The binder covered a largely hydrophobic patch on its target, a DNA-binding Xre family transcriptional regulator from Pseudonocardiaceae. The patch was formed by short helices and loops, with an exposed stretch of backbone along one edge.

Target sequence: MQIEWRLRKVMASRDIWSATELRELLMQRVGFEISLQSVSDLVKKQPVQVKMATLQALCTTLQCTPNELFGIDTPRDVSLVEPDDAKSRDET

Starting binder, an 84-residue minibinder: SDDEDDDADNGDVYVNKPFAILLVAFERRLVEARRTGLEEETRRAYVEALARVARAEGMSPAQEKKNRRAMWNFIVRMVKAMSQ

Predicted structure:
Amino acid sequence: MQIEWRLRKVMASRDIWSATELRELLMQRVGFEISLQSVSDLVKKQPVQVKMATLQALCTTLQCTPNELFGIDTPRDVSLVEPDDAKSRDET
Amino acid sequence: SDDEDDDADNGDVYVNKPFAILLVAFERRLVEARRTGLEEETRRAYVEALARVARAEGMSPAQEKKNRRAMWNFIVRMVKAMSQ
């Protein structure tokens, strides 16, 4: 399952509404150089994976945590042992 | 002496969903561990969980070492920033 990416939600809560603005803040606050196209992709898409450096820059710039960006409901699954959904549903 | 362990292949480290779950889970646990004096136990649990996920993702030992180093440095920075 892909990462549930909440970057736009975090941006909106900080009154940031465009990829251009986010790119400027990444450079201004962290010195993180990234193309506008790459930032636009981060804002508009659901990534399969994210570079660690990009994630760190986002968290620092937006003053947020990975929990706010990833949309993970319950971090109790640190061992990756999740019960299968063994409920037999009578489906068609 | 200076950091001598930066000679890895310099490739990017990526966070996919299994590793994102670990980041979220252990960020919270490390914050709590600082208040309760369990930071070393929590660090050990994080390293063990990283190894498990790395094996499940099919990483080579070299990839696992590089990934563990990057994941640890990231979470330490995040916890340090929150204590500021």
């Amino acid at each position: 399952m892909q990462i549930e990416w909440r970057l736009r939600k975090v941006m909106a809560s900080r009154d940031i509404w465009s990829a251009t603005e986010l790119r400027e803040l990444l450079m201004q606050r962290v010195g993180f150089e990234i193309s506008l196209q790459s930032v636009s992709d981060l804002v508009k898409k659901q990534p399969v994976q994210v570079k660690m450096a990009t994630l760190q820059a986002l968290c620092t710039t937006l003053q947020c945590t990975p929990n706010e960006l990833f949309g993970i409901d319950t971090p109790r699954d640190v061992s990756l042992v999740e019960p299968d959904d063994a409920k037999s549903r009578d489906e068609t | 002496s200076d950091d001598e362990d930066d000679d890895a292949d310099n490739g990017d480290v990526y966070v996919n969903k299994p590793f994102a779950i670990l980041l979220v889970a252990f960020e919270r646990r490390l914050v709590e561990a600082r208040r309760t004096g369990l930071e070393e136990e929590t660090r050990r649990a994080y390293v063990e969980a990283l190894a498990r996920v790395a094996r499940a993702e099919g990483m080579s030992p070299a990839q696992e070492k590089k990934n563990r180093r990057a994941m640890w440095n990231f979470i330490v920075r995040m916890v340090k920033a929150m204590s500021q």

The binder's N-terminal loop paired with that edge, V13 and V15 making backbone hydrogen bonds to the target's M52 and V50. Binder helix 1 lay across the target's F70 and I72, and helix 3 covered its M52, L55, Q56 and P66. All structures and outcomes here are unverified predictions from a model, not measurements. Every mutation was in the binder, and each round was compared with the baseline, the best design up to then.

## Round 1: position 74

Given F74N, the binder was predicted to bind the target worse. In helix 3, F74 had rested against the target's M52, L55, Q56 and P66, and the mutant could not be placed reliably. A small polar amide probably could not replace a ring on this mostly nonpolar surface.

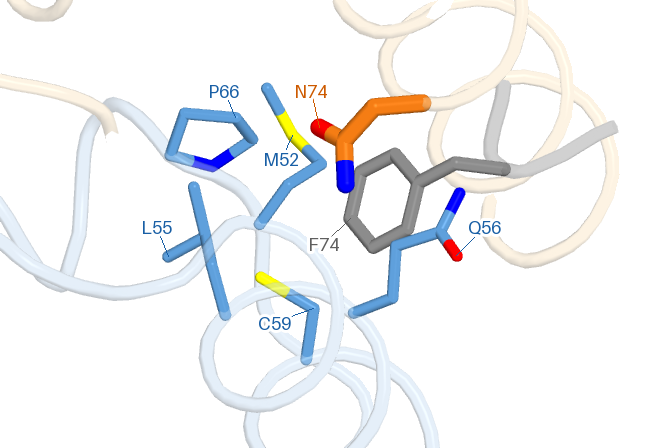
F74N beside the target's M52, L55, Q56 and P66, with the old side chain gray, the new one orange and target residues blue. Only one of the repeated predictions is pictured each time, with dashes for its possible hydrogen bonds; some don't hold up in repeat predictions, and the text doesn't count them.

## Round 2: along helix 1

The model suggested that I21V+L22I+F26R+E27K lowered affinity. Binder I21 had touched the target's I72 and D77, and E27 its T65, while L22 and F26 had no lasting partners. No dependable complex emerged, so the loss could not be traced to one mutation.

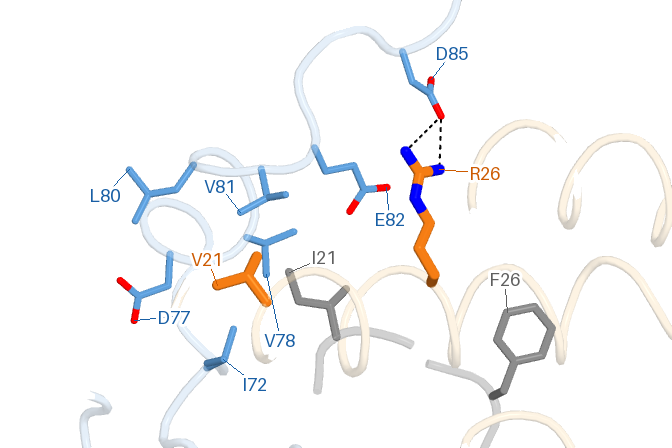
I21V and F26R with the target's I72, D77, V78 and V81.

## Round 3: positions 27 and 40

Following E27F+E40R, the binder was predicted to bind more strongly. In helix 1, E27 had reached only the target's T65, whereas F27 also covered P66 and N67, plausibly because a flat ring sits well against proline. Position 40, in helix 2, had no regular target contact either way, though its charge reversal may have contributed. Both mutations entered the baseline.

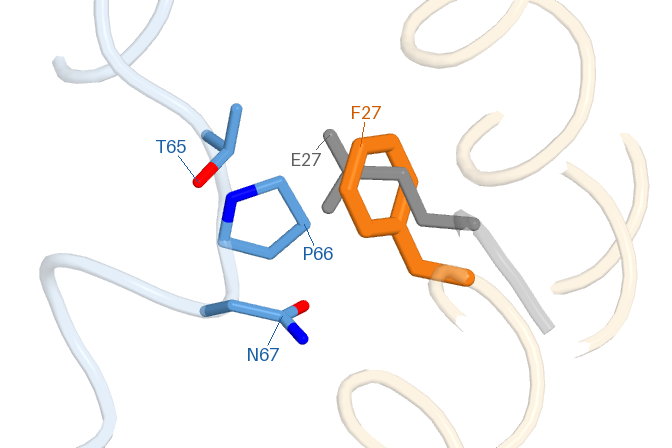
E27F against the target's T65, P66 and N67.

## Round 4: positions 17 and 74

Computed binding after K17F+F74Y was weaker. In helix 1, K17 had hydrogen-bonded to the target's M1 backbone and touched Q2 and I3. F17 lost that bond and met I3 and Q46. Y74 kept the old ring's partners and binder R77 gained a hydrogen bond to the target's Q56, but binder F27 and M78 slipped off P66 and C59, respectively. Either mutation could have been responsible.

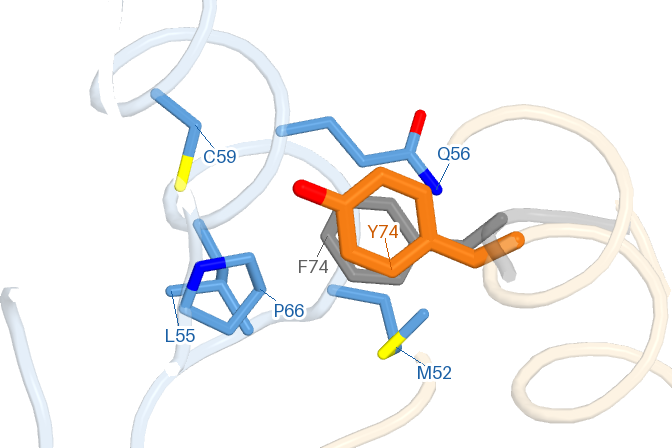
F74Y among the target's M52, L55, Q56, C59 and P66.

## Round 5: helices 1 and 3

The binder bearing K17Y+R28L+M71L+R77Q was predicted to stick far worse than the baseline. Besides K17's hydrogen bond, the set disturbed binder R77's contact with the target's Q56 and the glancing contacts of R28 with N67 and M71 with M52. It also removed positive charges. Without a trustworthy bound structure, these effects could not be separated.

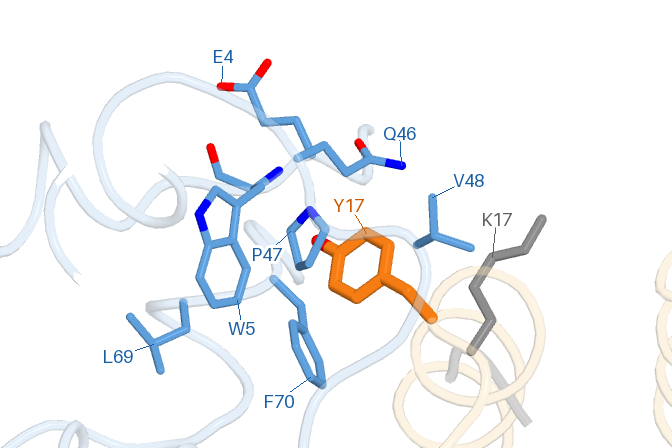
K17Y with the target's E4, W5, Q46 and F70.

## Round 6: position 20

The predicted affinity with A20P trailed the baseline's. Binder A20 had sat against the target's F70, and proline added contact with I3. However, the binder's loop slid by two residues, so G11 and V13 took over the backbone bonds to the target's M52 and V50. Proline lacks a backbone NH and may have distorted the start of helix 1, shifting the adjoining loop.

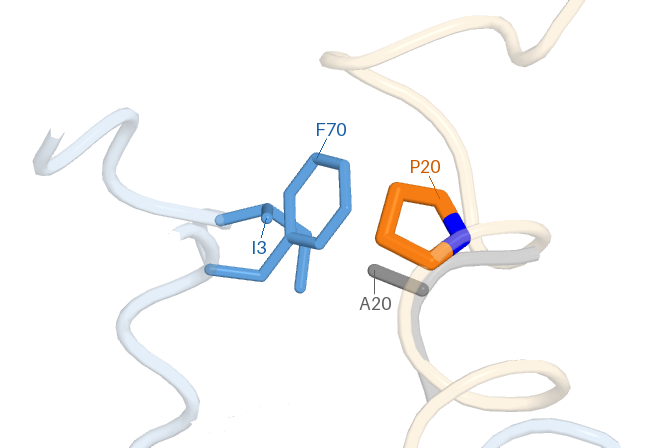
A20P near the target's I3 and F70, with the old binder overlaid on the new pose.

## Round 7: the N-terminal loop

With V13D+V15I, the binder was expected to bind worse. Both positions kept their backbone bonds and their contact with the target's M52, while binder F74 lost P66 and minor contacts formed elsewhere. Placing a charged aspartate against methionine may have been costly, but the contacts gave no clear explanation.

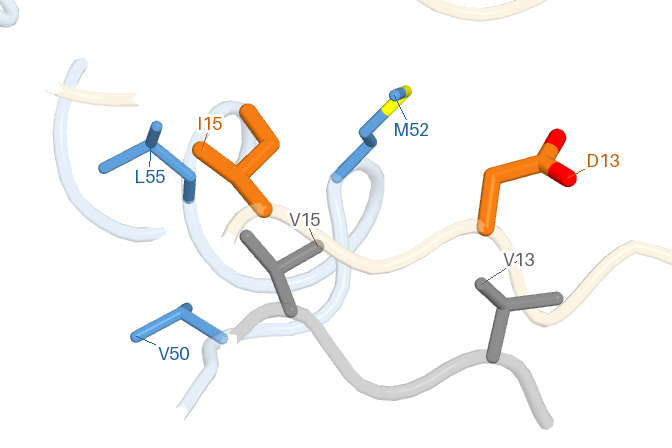
V13D and V15I beside the target's V50, M52 and L55.

## Round 8: the start of helix 1

In the model, N16L+K17Q left affinity lower than before. Leucine at the end of the binder's loop touched the target's Q49, just as asparagine had. Q17 kept I3 but lost Q2 and the hydrogen bond to M1, a possible cause that this pair could not isolate.

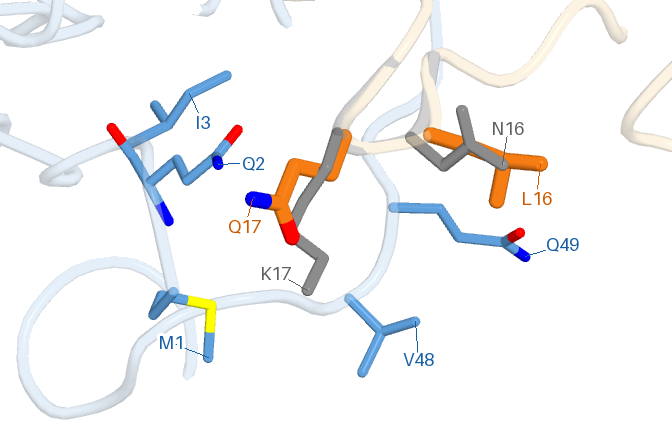
N16L and K17Q near the target's M1, Q2, I3 and Q49, with the old binder overlaid.

## Round 9: position 74 again

Following F74Y alone, modelled binding was weaker. The ring still met the target's M52, L55 and Q56 but left P66. As in round 4, binder F27 lost P66 and M78 lost C59, which new contacts from binder V15 and L23 apparently did not offset. Together with F74N, this suggested a site that favored a wholly nonpolar ring.

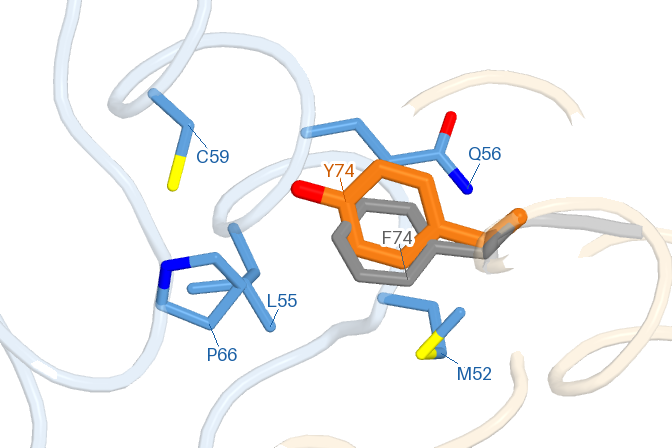
F74Y with the target's M52, L55, Q56 and P66, with the old binder overlaid.

## Round 10: position 24

Predicted binding after V24K was about the same. In helix 1, valine had touched the target's N67, F70 and I72. Lysine gave up I72 but hydrogen-bonded to the F70 backbone and formed salt bridges with D73 and D77. Exposed charges compete with water, so these bonds may merely have repaid the lost packing. The baseline kept valine.

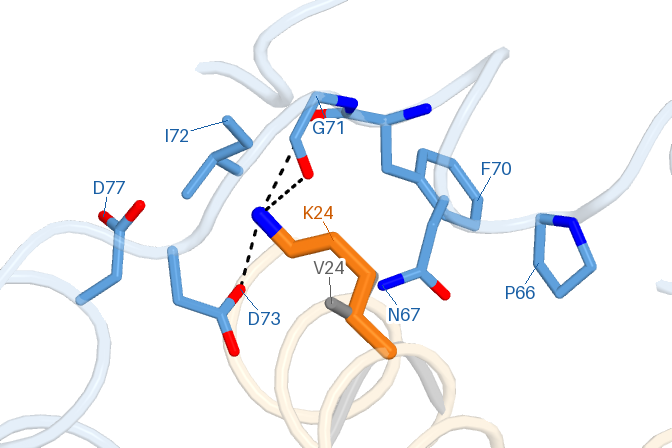
V24K near the target's F70, I72, D73 and D77, with the old binder overlaid.

## Round 11: position 21

The binder bearing I21R was expected to stick about as well as the baseline. This helix 1 isoleucine had only grazed the target's I3 and I72. Arginine lay against I72, presumably through its nonpolar stem, without forming a salt bridge. It was not retained.

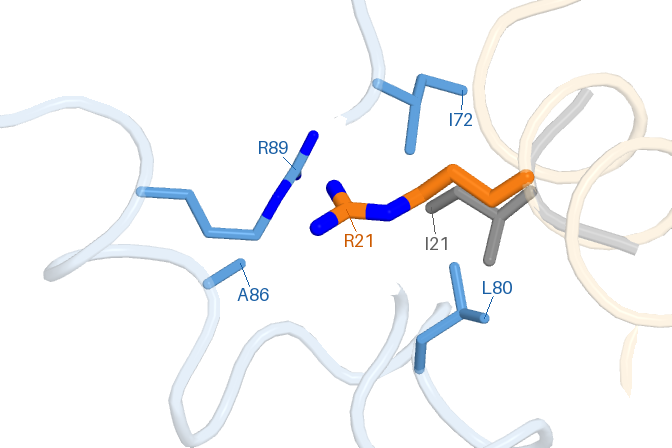
I21R near the target's I72 and L80, with the old binder overlaid.

## Round 12: loop and helices

The computed affinity with Y14W+F27E+T42V+N67Q roughly equaled the baseline's, which stayed unchanged. W14 added the target's V50 to the Q49 and K51 that tyrosine had touched, while E27 gave up T65, P66 and N67. Binder positions 42 and 67 stayed clear of the target. Gains and losses may have cancelled, or F27 may have mattered less than round 3 implied.

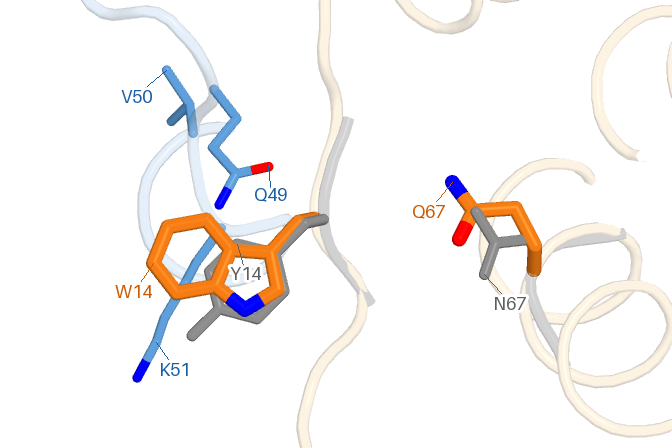
Y14W and binder N67Q, shown with the target's Q49, V50 and K51 and the old binder overlaid.

## Round 13: positions 14 and 23

Given Y14S+L23V, the binder was predicted to bind much as before. Serine kept the target's Q49 but lost K51. In helix 1, valine traded leucine's faint contacts with the target's M52, L55 and F70 for P66. With round 12, this suggested that position 14 tolerated very different sizes. Neither mutation was kept.

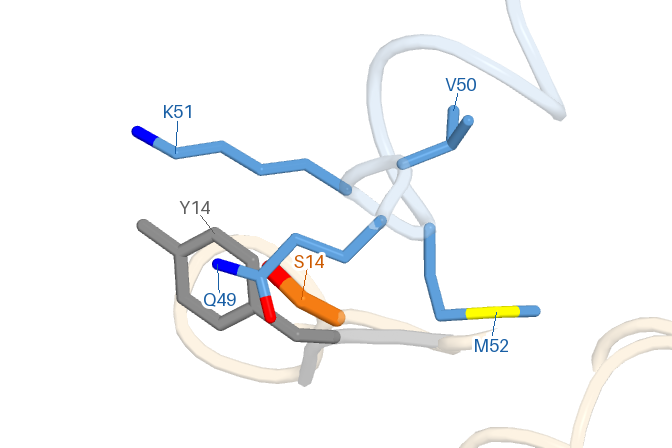
Y14S beside the target's Q49 and K51, with the old binder overlaid.

## Round 14: loop and helix 1

The model suggested that D5Q+V15A+K17Y+V24R left affinity far lower. A15 kept its backbone bond to the target's V50 but no longer reached M52. Y17 lost the bond to M1 while touching Q2, I3 and R76, and R24 left F70 and hydrogen-bonded to N67. Binder position 5 stayed out of the interface. Several losses may have added up. K17Y had now featured in both steep predicted declines, though never alone.

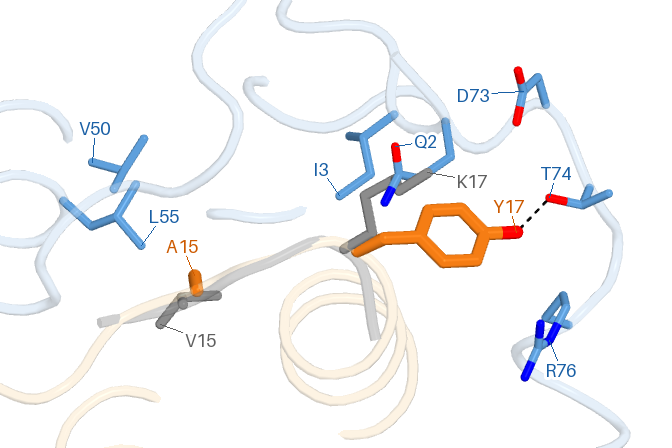
K17Y and V15A with the target's Q2, I3, V50 and R76, with the old binder overlaid.

## Round 15: positions 12 and 74

Following D12H+F74H, the binder was predicted to bind more weakly. In the loop, H12 leaned on the target's K51, which aspartate had only brushed. H74 hydrogen-bonded to Q56 and touched M52 and A53, but abandoned L55 and P66. Although D12H could have contributed, this fitted the earlier polar replacements at position 74.

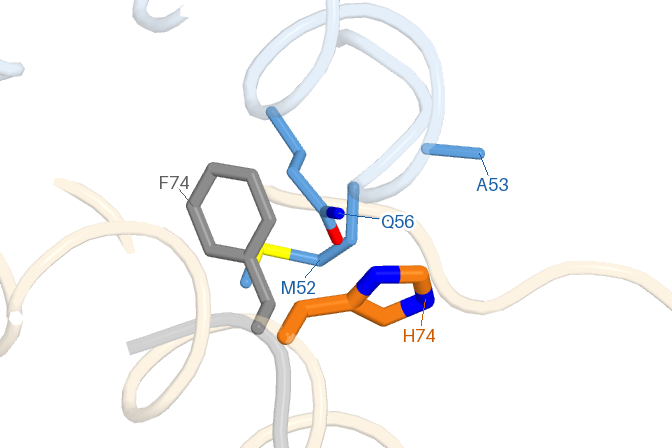
F74H near the target's M52, A53 and Q56, with the old binder overlaid.

## Round 16: position 17

Modelled binding after K17E was stronger. Glutamate gave up lysine's contacts with the target's M1 and Q2, but stayed against I3 and hydrogen-bonded to its backbone. A carboxylate is a good acceptor for an exposed backbone NH, and negative charge also suits the start of a helix. The phenylalanine, tyrosine and glutamine tried here had offered neither that charge nor this bond. K17E joined the baseline.

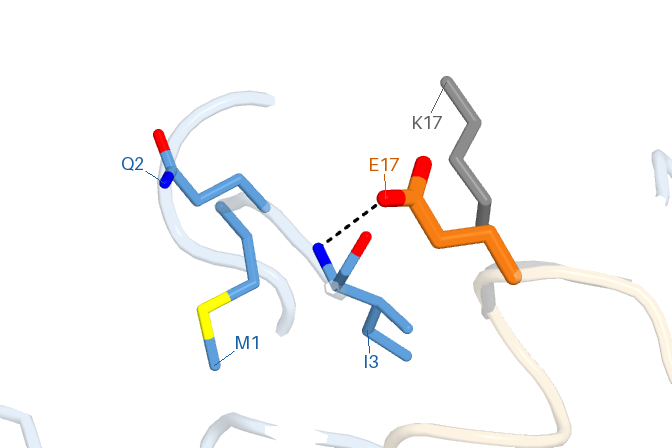
K17E beside the target's M1, Q2 and I3, with the old binder overlaid.

## Round 17: position 24 again

The binder bearing V24M was predicted to stick worse than the baseline. Methionine kept the target's N67, F70 and I72, and added I3 and a backbone hydrogen bond with N67. Elsewhere, binder D12 lost its salt bridge to the target's K51. Since lysine had been tolerated here, length alone was an unlikely cause, and the local contacts did not explain the drop.

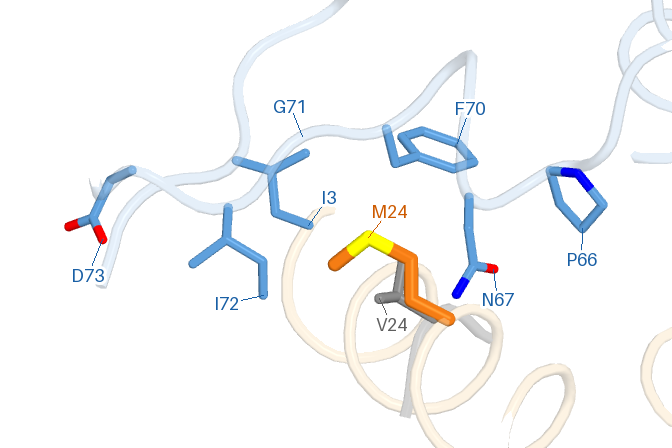
V24M among the target's I3, N67, F70 and I72.

## Round 18: across the helices

The predicted affinity with A25I+A45S+E48R+M78N exceeded the baseline's, and the set was kept. I25 reached the target's V78 and V81, where alanine had made no lasting contact. In helix 2, previously unengaged positions 45 and 48 met the target's D84, serine lightly and arginine more fully, while binder R52 gained E82. N78 exchanged methionine's contact with the target's C59 for a hydrogen bond to Q56, keeping P66. Wider coverage of the target's C-terminal stretch plausibly helped, but no mutation was tested alone.

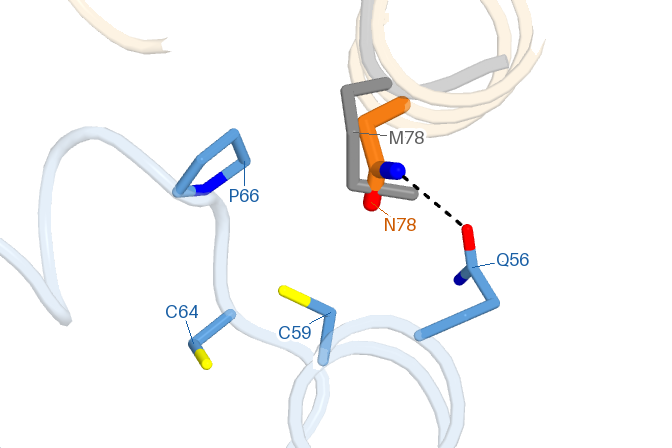
M78N near the target's Q56, C59 and P66.

## The final design

The best design carried K17E+A25I+E27F+E40R+A45S+E48R+M78N. It was predicted to bind far better than the starting binder, with a confidently modelled interface.

Final binder: SDDEDDDADNGDVYVNEPFAILLVIFFRRLVEARRTGLERETRRSYVRALARVARAEGMSPAQEKKNRRAMWNFIVRNVKAMSQ

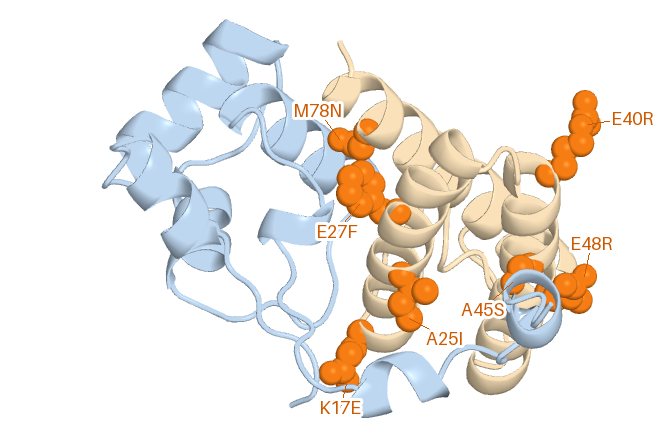
The final complex, with the target pale blue, the binder pale orange and side chains that differ from the start as orange spheres.

## What this target wants

The predictions favored a nonpolar center bordered by well-placed polar groups. The clearest preference was phenylalanine at binder position 74, against the target's M52, L55 and P66. Binder V13 and V15 paired with the target's backbone and covered M52, while compact A20 and V24 lay on F70. Glutamate at 17, bonded to the target's N-terminal backbone, was the only gain shown by a single mutation.

With less certainty, the predictions favored a ring at binder position 27 over the target's P66, isoleucine at 25 against V78 and V81, and asparagine at 78 facing Q56. Binder arginines at 29, 48 and 52 met the target's acidic D85, D84 and E82, respectively. Binder positions 14 and 21 appeared tolerant.

The predictions disfavored polar groups at binder position 74, proline at 20 and methionine at 24. Aromatic residues at 17 and changes to the loop valines also fared poorly, though only in combinations. Extra contacts alone were an unreliable guide, especially when existing ones shifted elsewhere.